Substitutions in a nanobody against a DUF2277 domain-containing protein

The target is a DUF2277 domain-containing protein, modelled with this sequence: MCRNIRTLHNFDPPATNDEVHAAALQYVRKVSGSTRPSAANQAVFDRAVEEIAHITRHLLEDLVTSAPPKDRETEAAKARARARAEVRYGRTG

The starting nanobody, numbered sequentially along its chain, is: QLQLVESGGGLVQAGGSMRLSCAASRNVIHRLVGWHRQAPGKQRELVAKIRNGWPKYADSVKGRFTISRDNTKNTVYLQMNSLKVEDTAVYYCAAYSHTYDSYYWGQGTQVTVSS

Predicted structure:
């Protein structure tokens, strides 16, 4: 599972609800110290994730920028190329 | 809720020009806004979109169509030049919303290009 929360702002296509929810979940896991809440904490955990996701969607809606939108295919291709380069260098090093 | 109303469609001769307007009921300055079209028997396809002043166009319309916006009127435009019969379609205005996790769509305006 990815430990870092990715940038969601200014992508083409735009970030989805699932991506926002996943980011909120990662945040709550990190700050609560729990990847899976106990039965006693399940409700408060789930509510925190929902509320943070809600606020995050409003943030993404209202943020302003003049920067060109980032292309998802291009960014994914960059990530794949970096991973391939690391494998080659790791083999030689 | 965001409402979008298209206008400016109609009948035009091939080689002619037409400008579509999309009036938004709320500020859409920072939203991804665009035009899609649907010809009879075909799937709806992207024509042009704009976000933060950065337009993108379908290959079939590059150089002929221009998307723009007037932020003082909450209005998005599609200028269509050098029209072809294959541009005949219902044209829809769309705006993306993160809080809705989807597009808001207008009702559409018919564009008919005759030879």
């Amino acid at each position: 599972m990815c430990r870092n929360i990715r940038t969601l702002h200014n992508f083409d296509p735009p970030a989805t609800n699932d991506e926002v929810h996943a980011a909120a979940l990662q945040y709550v896991r990190k700050v609560s110290g729990s990847t899976r809440p106990s039965a006693a904490n399940q409700a408060v955990f789930d509510r925190a994730v929902e509320e943070i996701a809600h606020i995050t969607r409003h943030l993404l809606e209202d943020l302003v920028t003049s920067a060109p939108p980032k292309d998802r295919e291009t960014e994914a291709a960059k990530a794949r190329a970096r991973a391939r380069a690391e494998v080659r260098y790791g083999r030689t090093g | 809720q965001l409402q979008l109303v298209e206008s400016g469609g109609g009948l035009v001769q091939a080689g002619g020009s037409m400008r579509l307007s999309c009036a938004a009921s709320r500020n859409v300055i920072h939203r991804l806004v665009g035009w899609h079209r649907q010809a009879p028997g075909k799937q709806r396809e992207l024509v042009a979109k704009i976000r933060n002043g950065w337009p993108k166009y379908a290959d079939s319309v590059k150089g002929r169509f221009t998307i723009s916006r007037d932020n003082t009127k909450n209005t998005v435009y599609l200028q269509m030049n050098s029209l072809k019969v294959e541009d005949t379609a219902v044209y829809y205005c769309a705006a993306y919303s993160h809080t809705y996790d989807s597009y808001y769509w207008g009702q559409g305006t018919q564009v008919t290009v005759s030879s």

Every structure and outcome here is computed, and none comes from a measurement.

Q: Round 1 makes the binder substitutions Trp54→Leu and His98→Met. Trp54, in CDR2, lies along the target's Ser66 to Pro69, while His98, in CDR3, meets target Pro14, Ala15, Leu60 and Glu61. What happens?

A: The pair is predicted to impair binding. The variant cannot be placed reliably, so the idea that these surfaces prefer rings is only an inference.

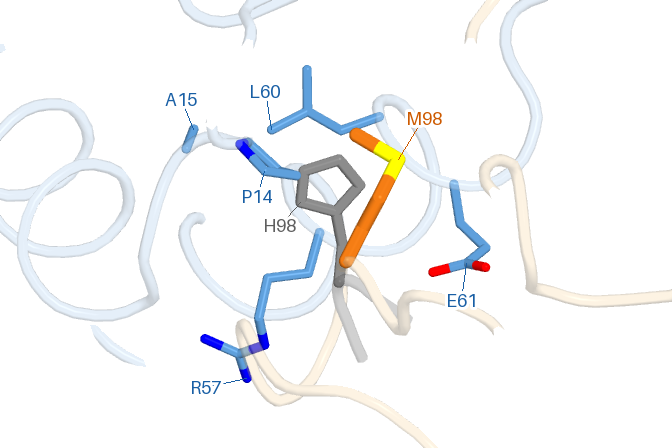
His98→Met on the earlier pose, with the old side chain gray, the new one orange and target Pro14, Ala15, Arg57, Leu60 and Glu61 blue. Here and below, any dashes link polar atoms that lie close in one sampled model; some don't hold up in repeat predictions, and the text doesn't count them.

Q: Round 2 tries His30→Asn and Asn52→Arg. His30, in CDR1, rests against target Val64; Asn52 hydrogen-bonds to target Asn10 and touches Thr65 and Ser66. How does it fare?

A: It is a poorer predicted binder, with no dependable pose. Arginine may be too long for the site, but either substitution could be responsible.

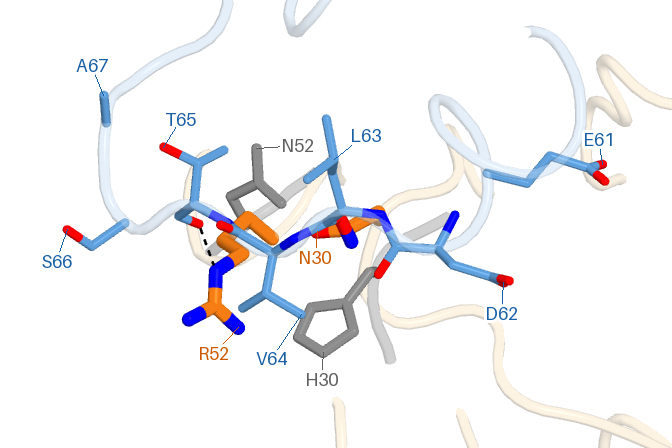
Asn52→Arg and His30→Asn beside target Glu61 to Ala67.

Q: Round 3 makes Asp101→Gly in CDR3. The aspartate touches target Asn17 and hydrogen-bonds to its backbone. What follows?

A: The substitution is predicted to improve binding and enters the working design. Glycine only grazes Asn17, but binder His98 and Thr99 gain contacts with target Glu61. Removing the aspartate may let the loop settle, or ease repulsion from an acidic surface.

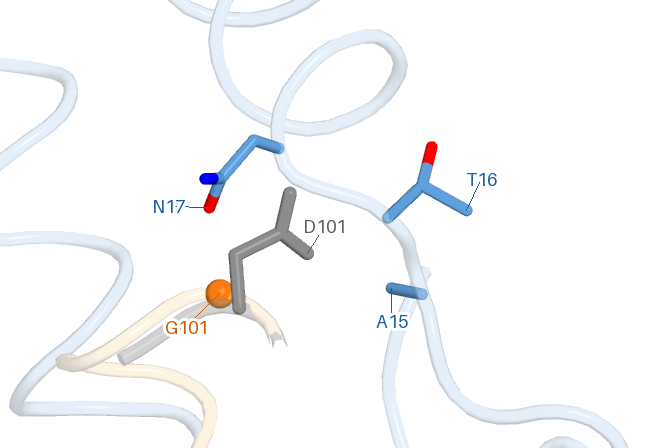
Asp101→Gly beside target Ala15, Thr16 and Asn17.

Q: Round 4 combines Arg51→Gln, Trp54→Tyr and Thr99→Arg. Arg51 bonds to the target's Phe11 backbone and touches Pro69, Trp54 lines target Ser66 to Pro69, and Thr99 meets target Arg57, His58 and Glu61. What is the effect?

A: Predicted binding is about the same, so the working design stays. Gln51 loses the backbone bond, Tyr54 keeps tryptophan's contacts, and Arg99 leaves target Arg57 but bonds to His58 and forms a salt bridge with Asp62. Gains and losses may cancel.

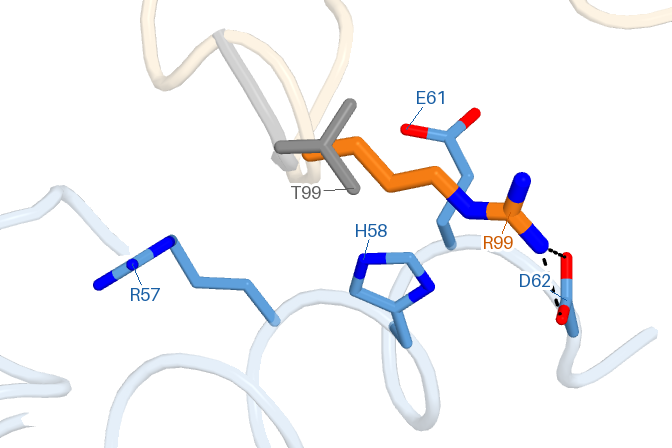
Thr99→Arg with target Arg57, His58, Glu61 and Asp62.

Q: Round 5 tries Arg31→Lys and Lys56→Ala, whose old side chains form salt bridges with target Glu61 and Asp12, respectively. What would you expect?

A: Predicted binding hardly changes, and neither is kept. Lys31 preserves its bridge, while Ala56 makes no lasting contact. Binder Lys49 also pairs with target Asp12, which may make Lys56 dispensable.

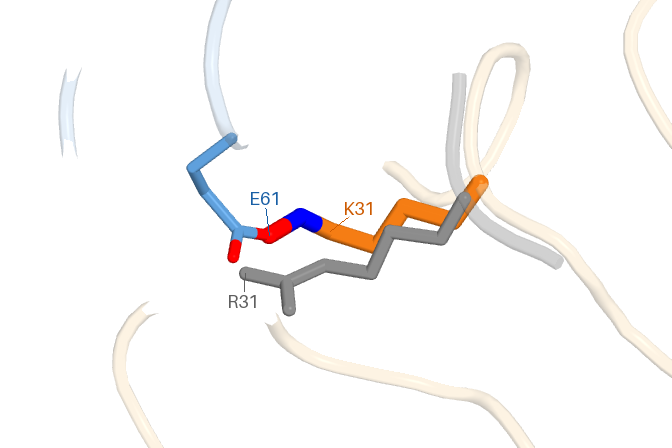
Arg31→Lys beside target Glu61.

Q: Round 6 brings Leu32→Val, Tyr96→Pro and His98→Gln. Leu32 and Tyr96 press against target Pro14, Tyr96 also bonds to the Ala15 backbone, and His98 now touches target Ala15, Arg57, Leu60 and Glu61. How do they do?

A: Together they are predicted to impair binding greatly, and the pose is uncertain. The smaller side chains may leave target Pro14 uncovered, and proline may distort CDR3.

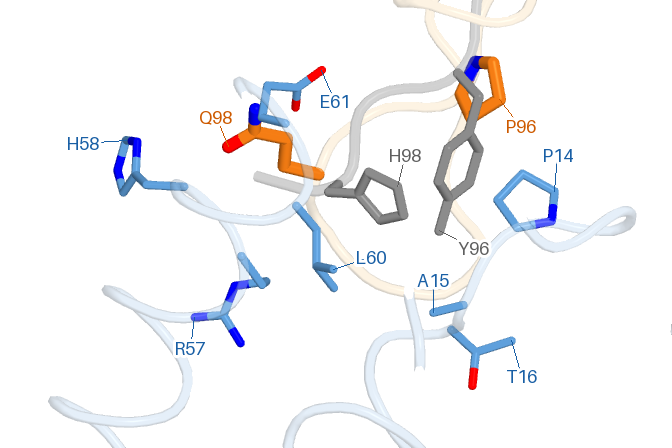
His98→Gln and Tyr96→Pro on the earlier pose, near target Pro14, Ala15, Arg57 and Glu61.

Q: Round 7 pairs Arg51→Gln with His98→Tyr. Arg51 reaches target Phe11 and Pro69, and His98 sits among target Ala15, Arg57, Leu60 and Glu61. What results?

A: This is a better predicted binder, and both substitutions are carried forward. Gln51 touches only Pro69, while Tyr98 keeps histidine's contacts and adds target Pro14. The larger ring plausibly fills the space between the target's loop and helix, though its effect is not isolated here.

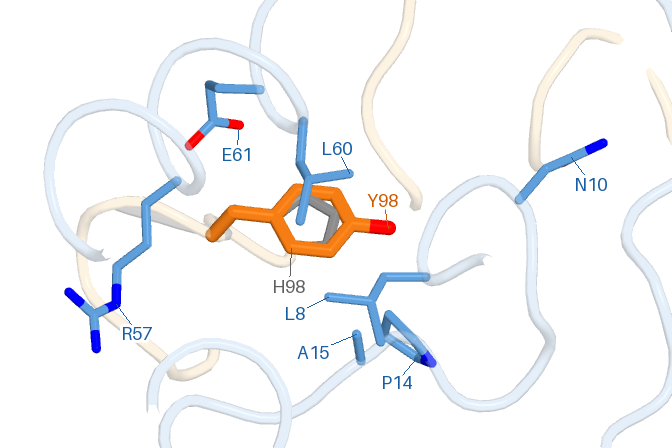
His98→Tyr among target Pro14, Ala15, Arg57, Leu60 and Glu61.

Q: Round 8 makes Thr99→Asn. Threonine lies against target Arg57, His58 and Glu61, hydrogen-bonding to the glutamate. Which way does it go?

A: Predicted binding stays level, and threonine remains. Asparagine gains hydrogen bonds to target His58 but gives up Arg57 and the side-chain bond to Glu61, apparently an even trade.

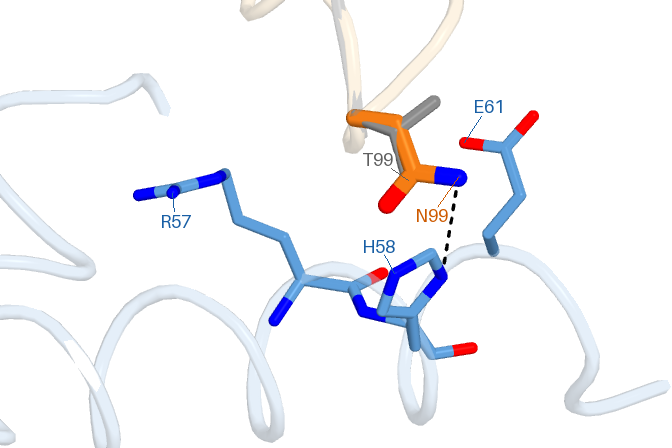
Thr99→Asn beside target Arg57, His58 and Glu61.

Q: Round 9 tries Tyr96→Leu. The tyrosine covers target Pro14 and bonds to the Ala15 backbone. What does leucine do?

A: On its own, it is predicted to impair binding severely. No reliable pose emerges, but leucine has neither a flat ring to lay against proline nor a hydroxyl for the backbone, which probably explains the loss.

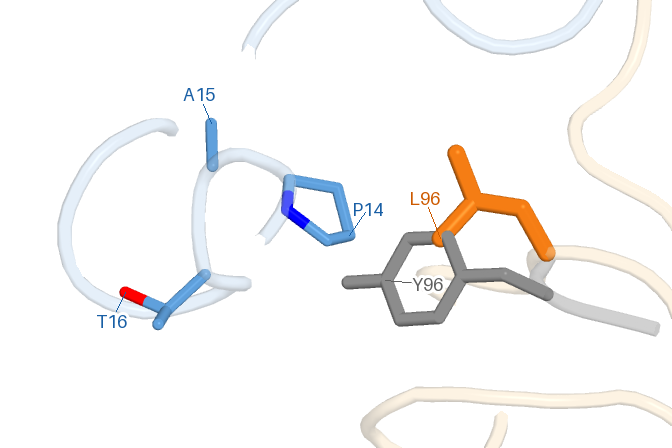
Tyr96→Leu beside target Pro14, Ala15 and Thr16.

Q: Round 10 combines His30→Tyr, Leu32→Ala and Gln51→Ala. The old residues touch target Val64, Pro14 and Pro69, respectively. How does the variant compare?

A: It is a far poorer predicted binder, and its placement is unclear. The alanines may strip packing from the target's prolines, though Tyr30 could also contribute.

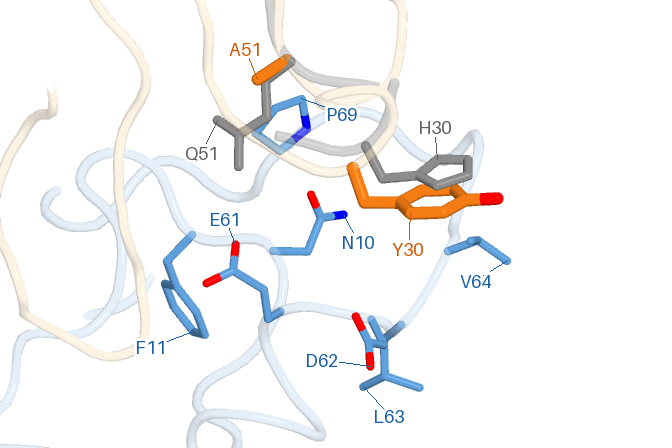
His30→Tyr and Gln51→Ala on the earlier pose, near target Phe11, Leu63, Val64 and Pro69.

Q: Round 11 makes His30→Ile, Asn52→Val and Tyr98→Thr. His30 touches target Val64, Asn52 bonds to target Asn10, and Tyr98 spans from target Pro14 to the helix around Leu60. What happens?

A: A large loss of binding is predicted. The nanobody shifts: Ile30 and Val52 make no stable contacts, Thr98 leaves the helix, and binder Arg31 loses its salt bridge. These branched residues seem unable, together, to hold the earlier pose.

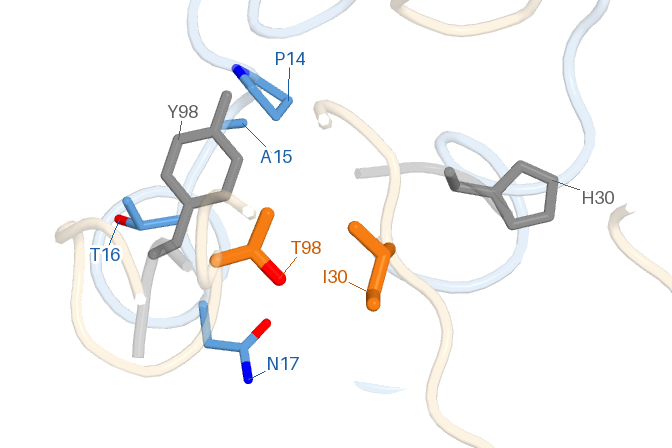
Tyr98→Thr and His30→Ile, with the designs superimposed, near target Pro14 to Asn17.

Q: Round 12 makes Tyr98→Val alone. The tyrosine touches target Pro14, Ala15, Arg57, Leu60 and Glu61. What is the outcome?

A: Valine gives a much poorer predicted binder. It still touches target Arg57 and Leu60, and its backbone still bonds to Glu61, but it no longer reaches Pro14 or Ala15. This suggests that position 98 needs to span both loop and helix.

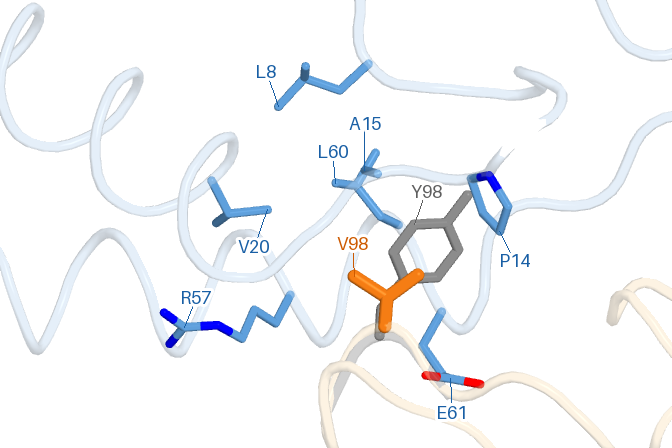
Tyr98→Val among target Pro14, Ala15, Arg57, Leu60 and Glu61.

Q: Round 13 tries Arg31→Phe, Tyr96→Asp and Tyr103→Trp. Arg31 pairs with target Glu61, Tyr96 meets target Pro14 and Ala15, and Tyr103 just brushes that proline. What follows?

A: The set is predicted to impair binding sharply, leaving no trustworthy pose. Phenylalanine cannot form a salt bridge, and aspartate replaces a ring with a charge beside the proline; both are plausible causes.

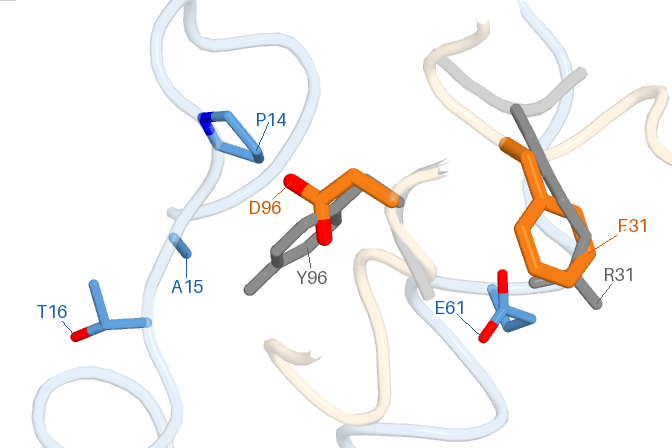
Tyr96→Asp and Arg31→Phe on the earlier pose, near target Pro14, Ala15, Thr16 and Glu61.

Q: Round 14 brings Asn52→Leu, Ser97→Arg and Thr99→Gln. Asn52 hydrogen-bonds to target Asn10, and Ser97 and Thr99 to target Glu61. How does it fare?

A: Predicted binding falls steeply, and the new contacts cannot be assigned. Leucine cannot replace asparagine's hydrogen bond, and arginine may crowd the serine site despite its complementary charge.

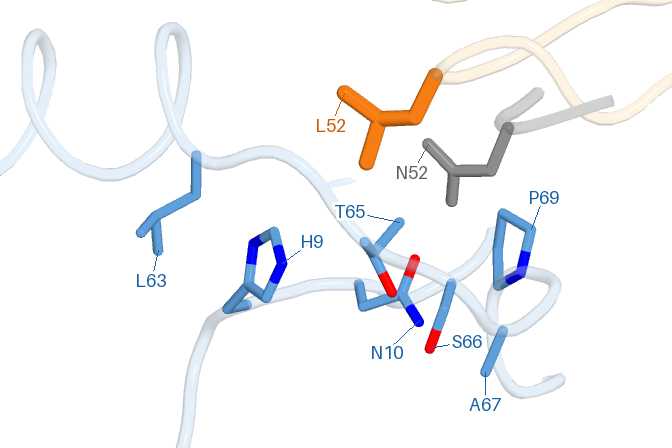
Asn52→Leu near target Asn10, Thr65 and Ser66.

Q: Round 15 combines Arg31→Leu, Tyr98→His and Thr99→Arg. All three old residues contact target Glu61, with Arg31 supplying a salt bridge. What would you expect?

A: The combination is predicted to impair binding. Leu31 loses the bridge, although Arg99 forms bridges with target Glu61 and Asp62, and His98 keeps tyrosine's neighbours while bonding to the target's Ala15 backbone. The contacts alone do not explain the decline.

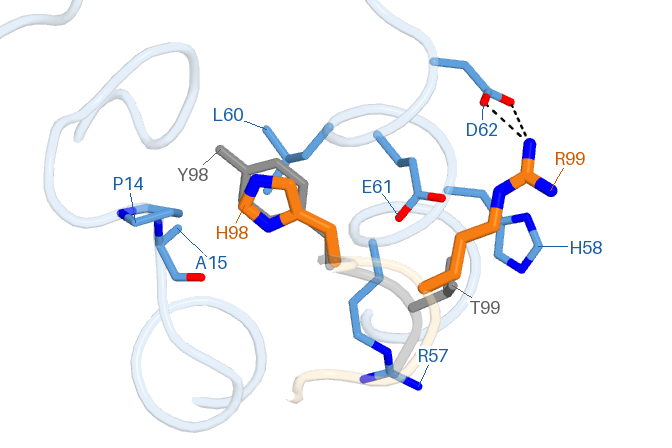
Tyr98→His and Thr99→Arg near target Pro14, Ala15, His58, Glu61 and Asp62.

Q: Round 16 makes Arg31→Gly, Ser97→Asp and Tyr98→Pro. The old residues hold target Glu61 by a salt bridge, a side-chain hydrogen bond and a backbone hydrogen bond, respectively. What results?

A: The variant is a far poorer predicted binder. The pose moves, Gly31 and Asp97 lose steady contact, and Pro98 sits by target Thr16, Asn17 and Arg57. Aspartate probably repels Glu61, and proline has no backbone NH to offer it.

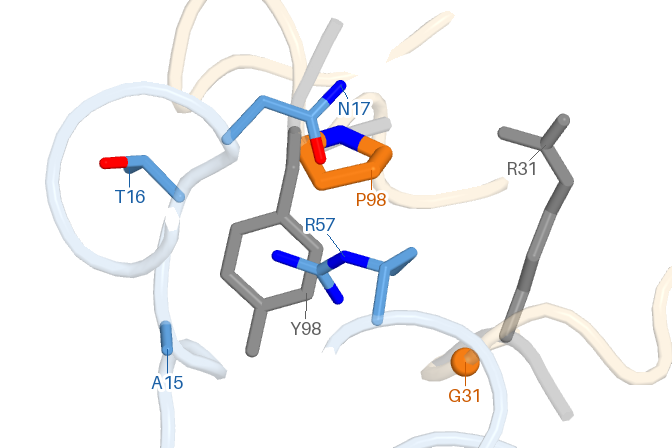
Tyr98→Pro and Arg31→Gly, with the designs superimposed, near target Ala15, Thr16, Asn17 and Arg57.

Q: Round 17 tries Tyr103→Leu in CDR3, where the tyrosine lightly touches target Pro14. What is the effect?

A: Leucine is predicted to impair binding. It makes no lasting contact, and binder Thr99 loses its packing against target Arg57, His58 and Glu61. The tyrosine may therefore support the shape of CDR3.

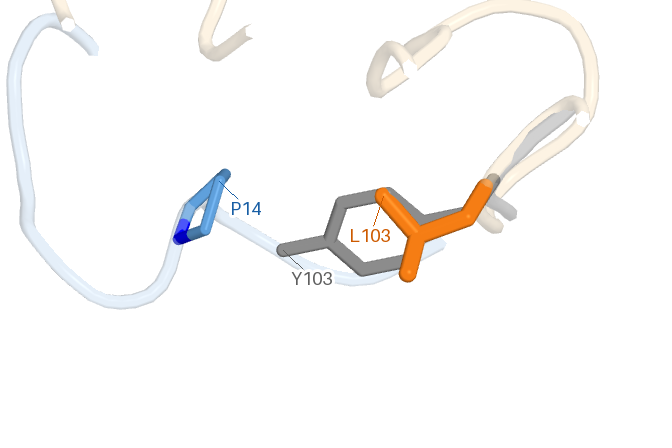
Tyr103→Leu near target Pro14.

Q: Round 18 combines His30→Asn, Gln51→Tyr and Thr99→Val. His30 touches target Val64, Gln51 target Pro69, and Thr99 target Arg57, His58 and Glu61. Which way does it go?

A: The trio is predicted to improve binding and joins the working design. Asn30 bonds to the target's Leu63 backbone. Tyr51 lies against target Phe11, Asp12 and Pro69 and bonds to the Phe11 backbone. Val99 keeps threonine's packing without its hydrogen bonds. Tyrosine's broader contact is a plausible reason, but no substitution can be credited alone.

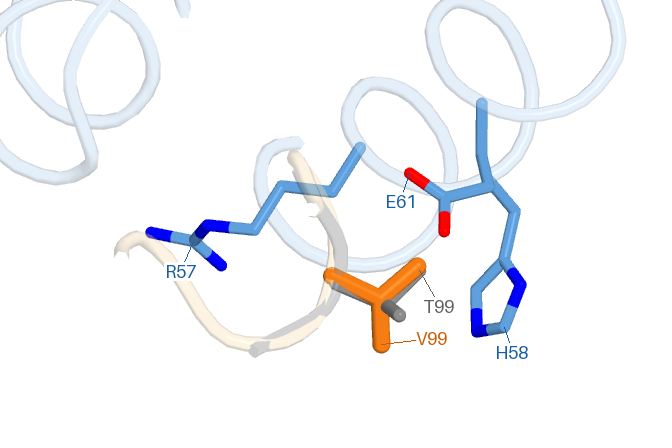
Thr99→Val beside target Arg57, His58 and Glu61.

Q: Round 19 makes Tyr51→Asn, Tyr96→Val and Tyr98→Met. Tyr51 meets target Phe11, Asp12 and Pro69, while Tyr96 and Tyr98 share target Pro14 and Ala15. How does it compare?

A: It is a much poorer predicted binder and is set aside. Its pose is unresolved, but losing all three rings probably removes much of the packing.

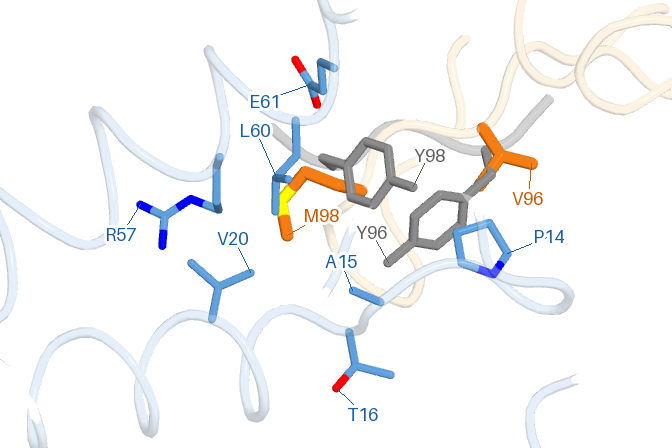
Tyr98→Met and Tyr96→Val near target Pro14, Ala15, Arg57 and Leu60.

The best design is the working design from round 18, a far better predicted binder than the start, with a confidently modelled interface. It carries His30→Asn, Arg51→Tyr, His98→Tyr, Thr99→Val and Asp101→Gly.

Its sequence is: QLQLVESGGGLVQAGGSMRLSCAASRNVINRLVGWHRQAPGKQRELVAKIYNGWPKYADSVKGRFTISRDNTKNTVYLQMNSLKVEDTAVYYCAAYSYVYGSYYWGQGTQVTVSS

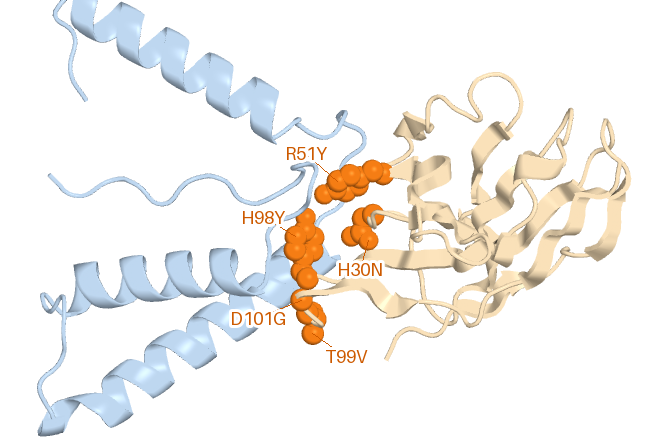
The final complex, with the target pale blue, the binder pale orange and side chains that differ from the start as orange spheres.

The predictions favor aromatic side chains against this target's proline-bearing loops. The clearest cases are binder Tyr96, covering target Pro14, and Tyr98, reaching from that proline to the helix. Binder Leu32 adds to this patch, while Tyr51 and Trp54 meet target Pro69, though their separate effects are untested.

They also favor keeping partners for the target's acidic residues: a positive side chain at binder position 31, Ser97 and a backbone NH at 98 for target Glu61, and binder Lys49 for target Asp12. Asparagines at binder positions 30 and 52 supply further hydrogen bonds. Position 99 appears to accept varied side chains, glycine is preferred to aspartate at 101, and Tyr103 is worth keeping despite its slight contact. The predictions argue against replacing the rings at 96 and 98 with smaller aliphatic residues, and against removing several partners of target Glu61 at once.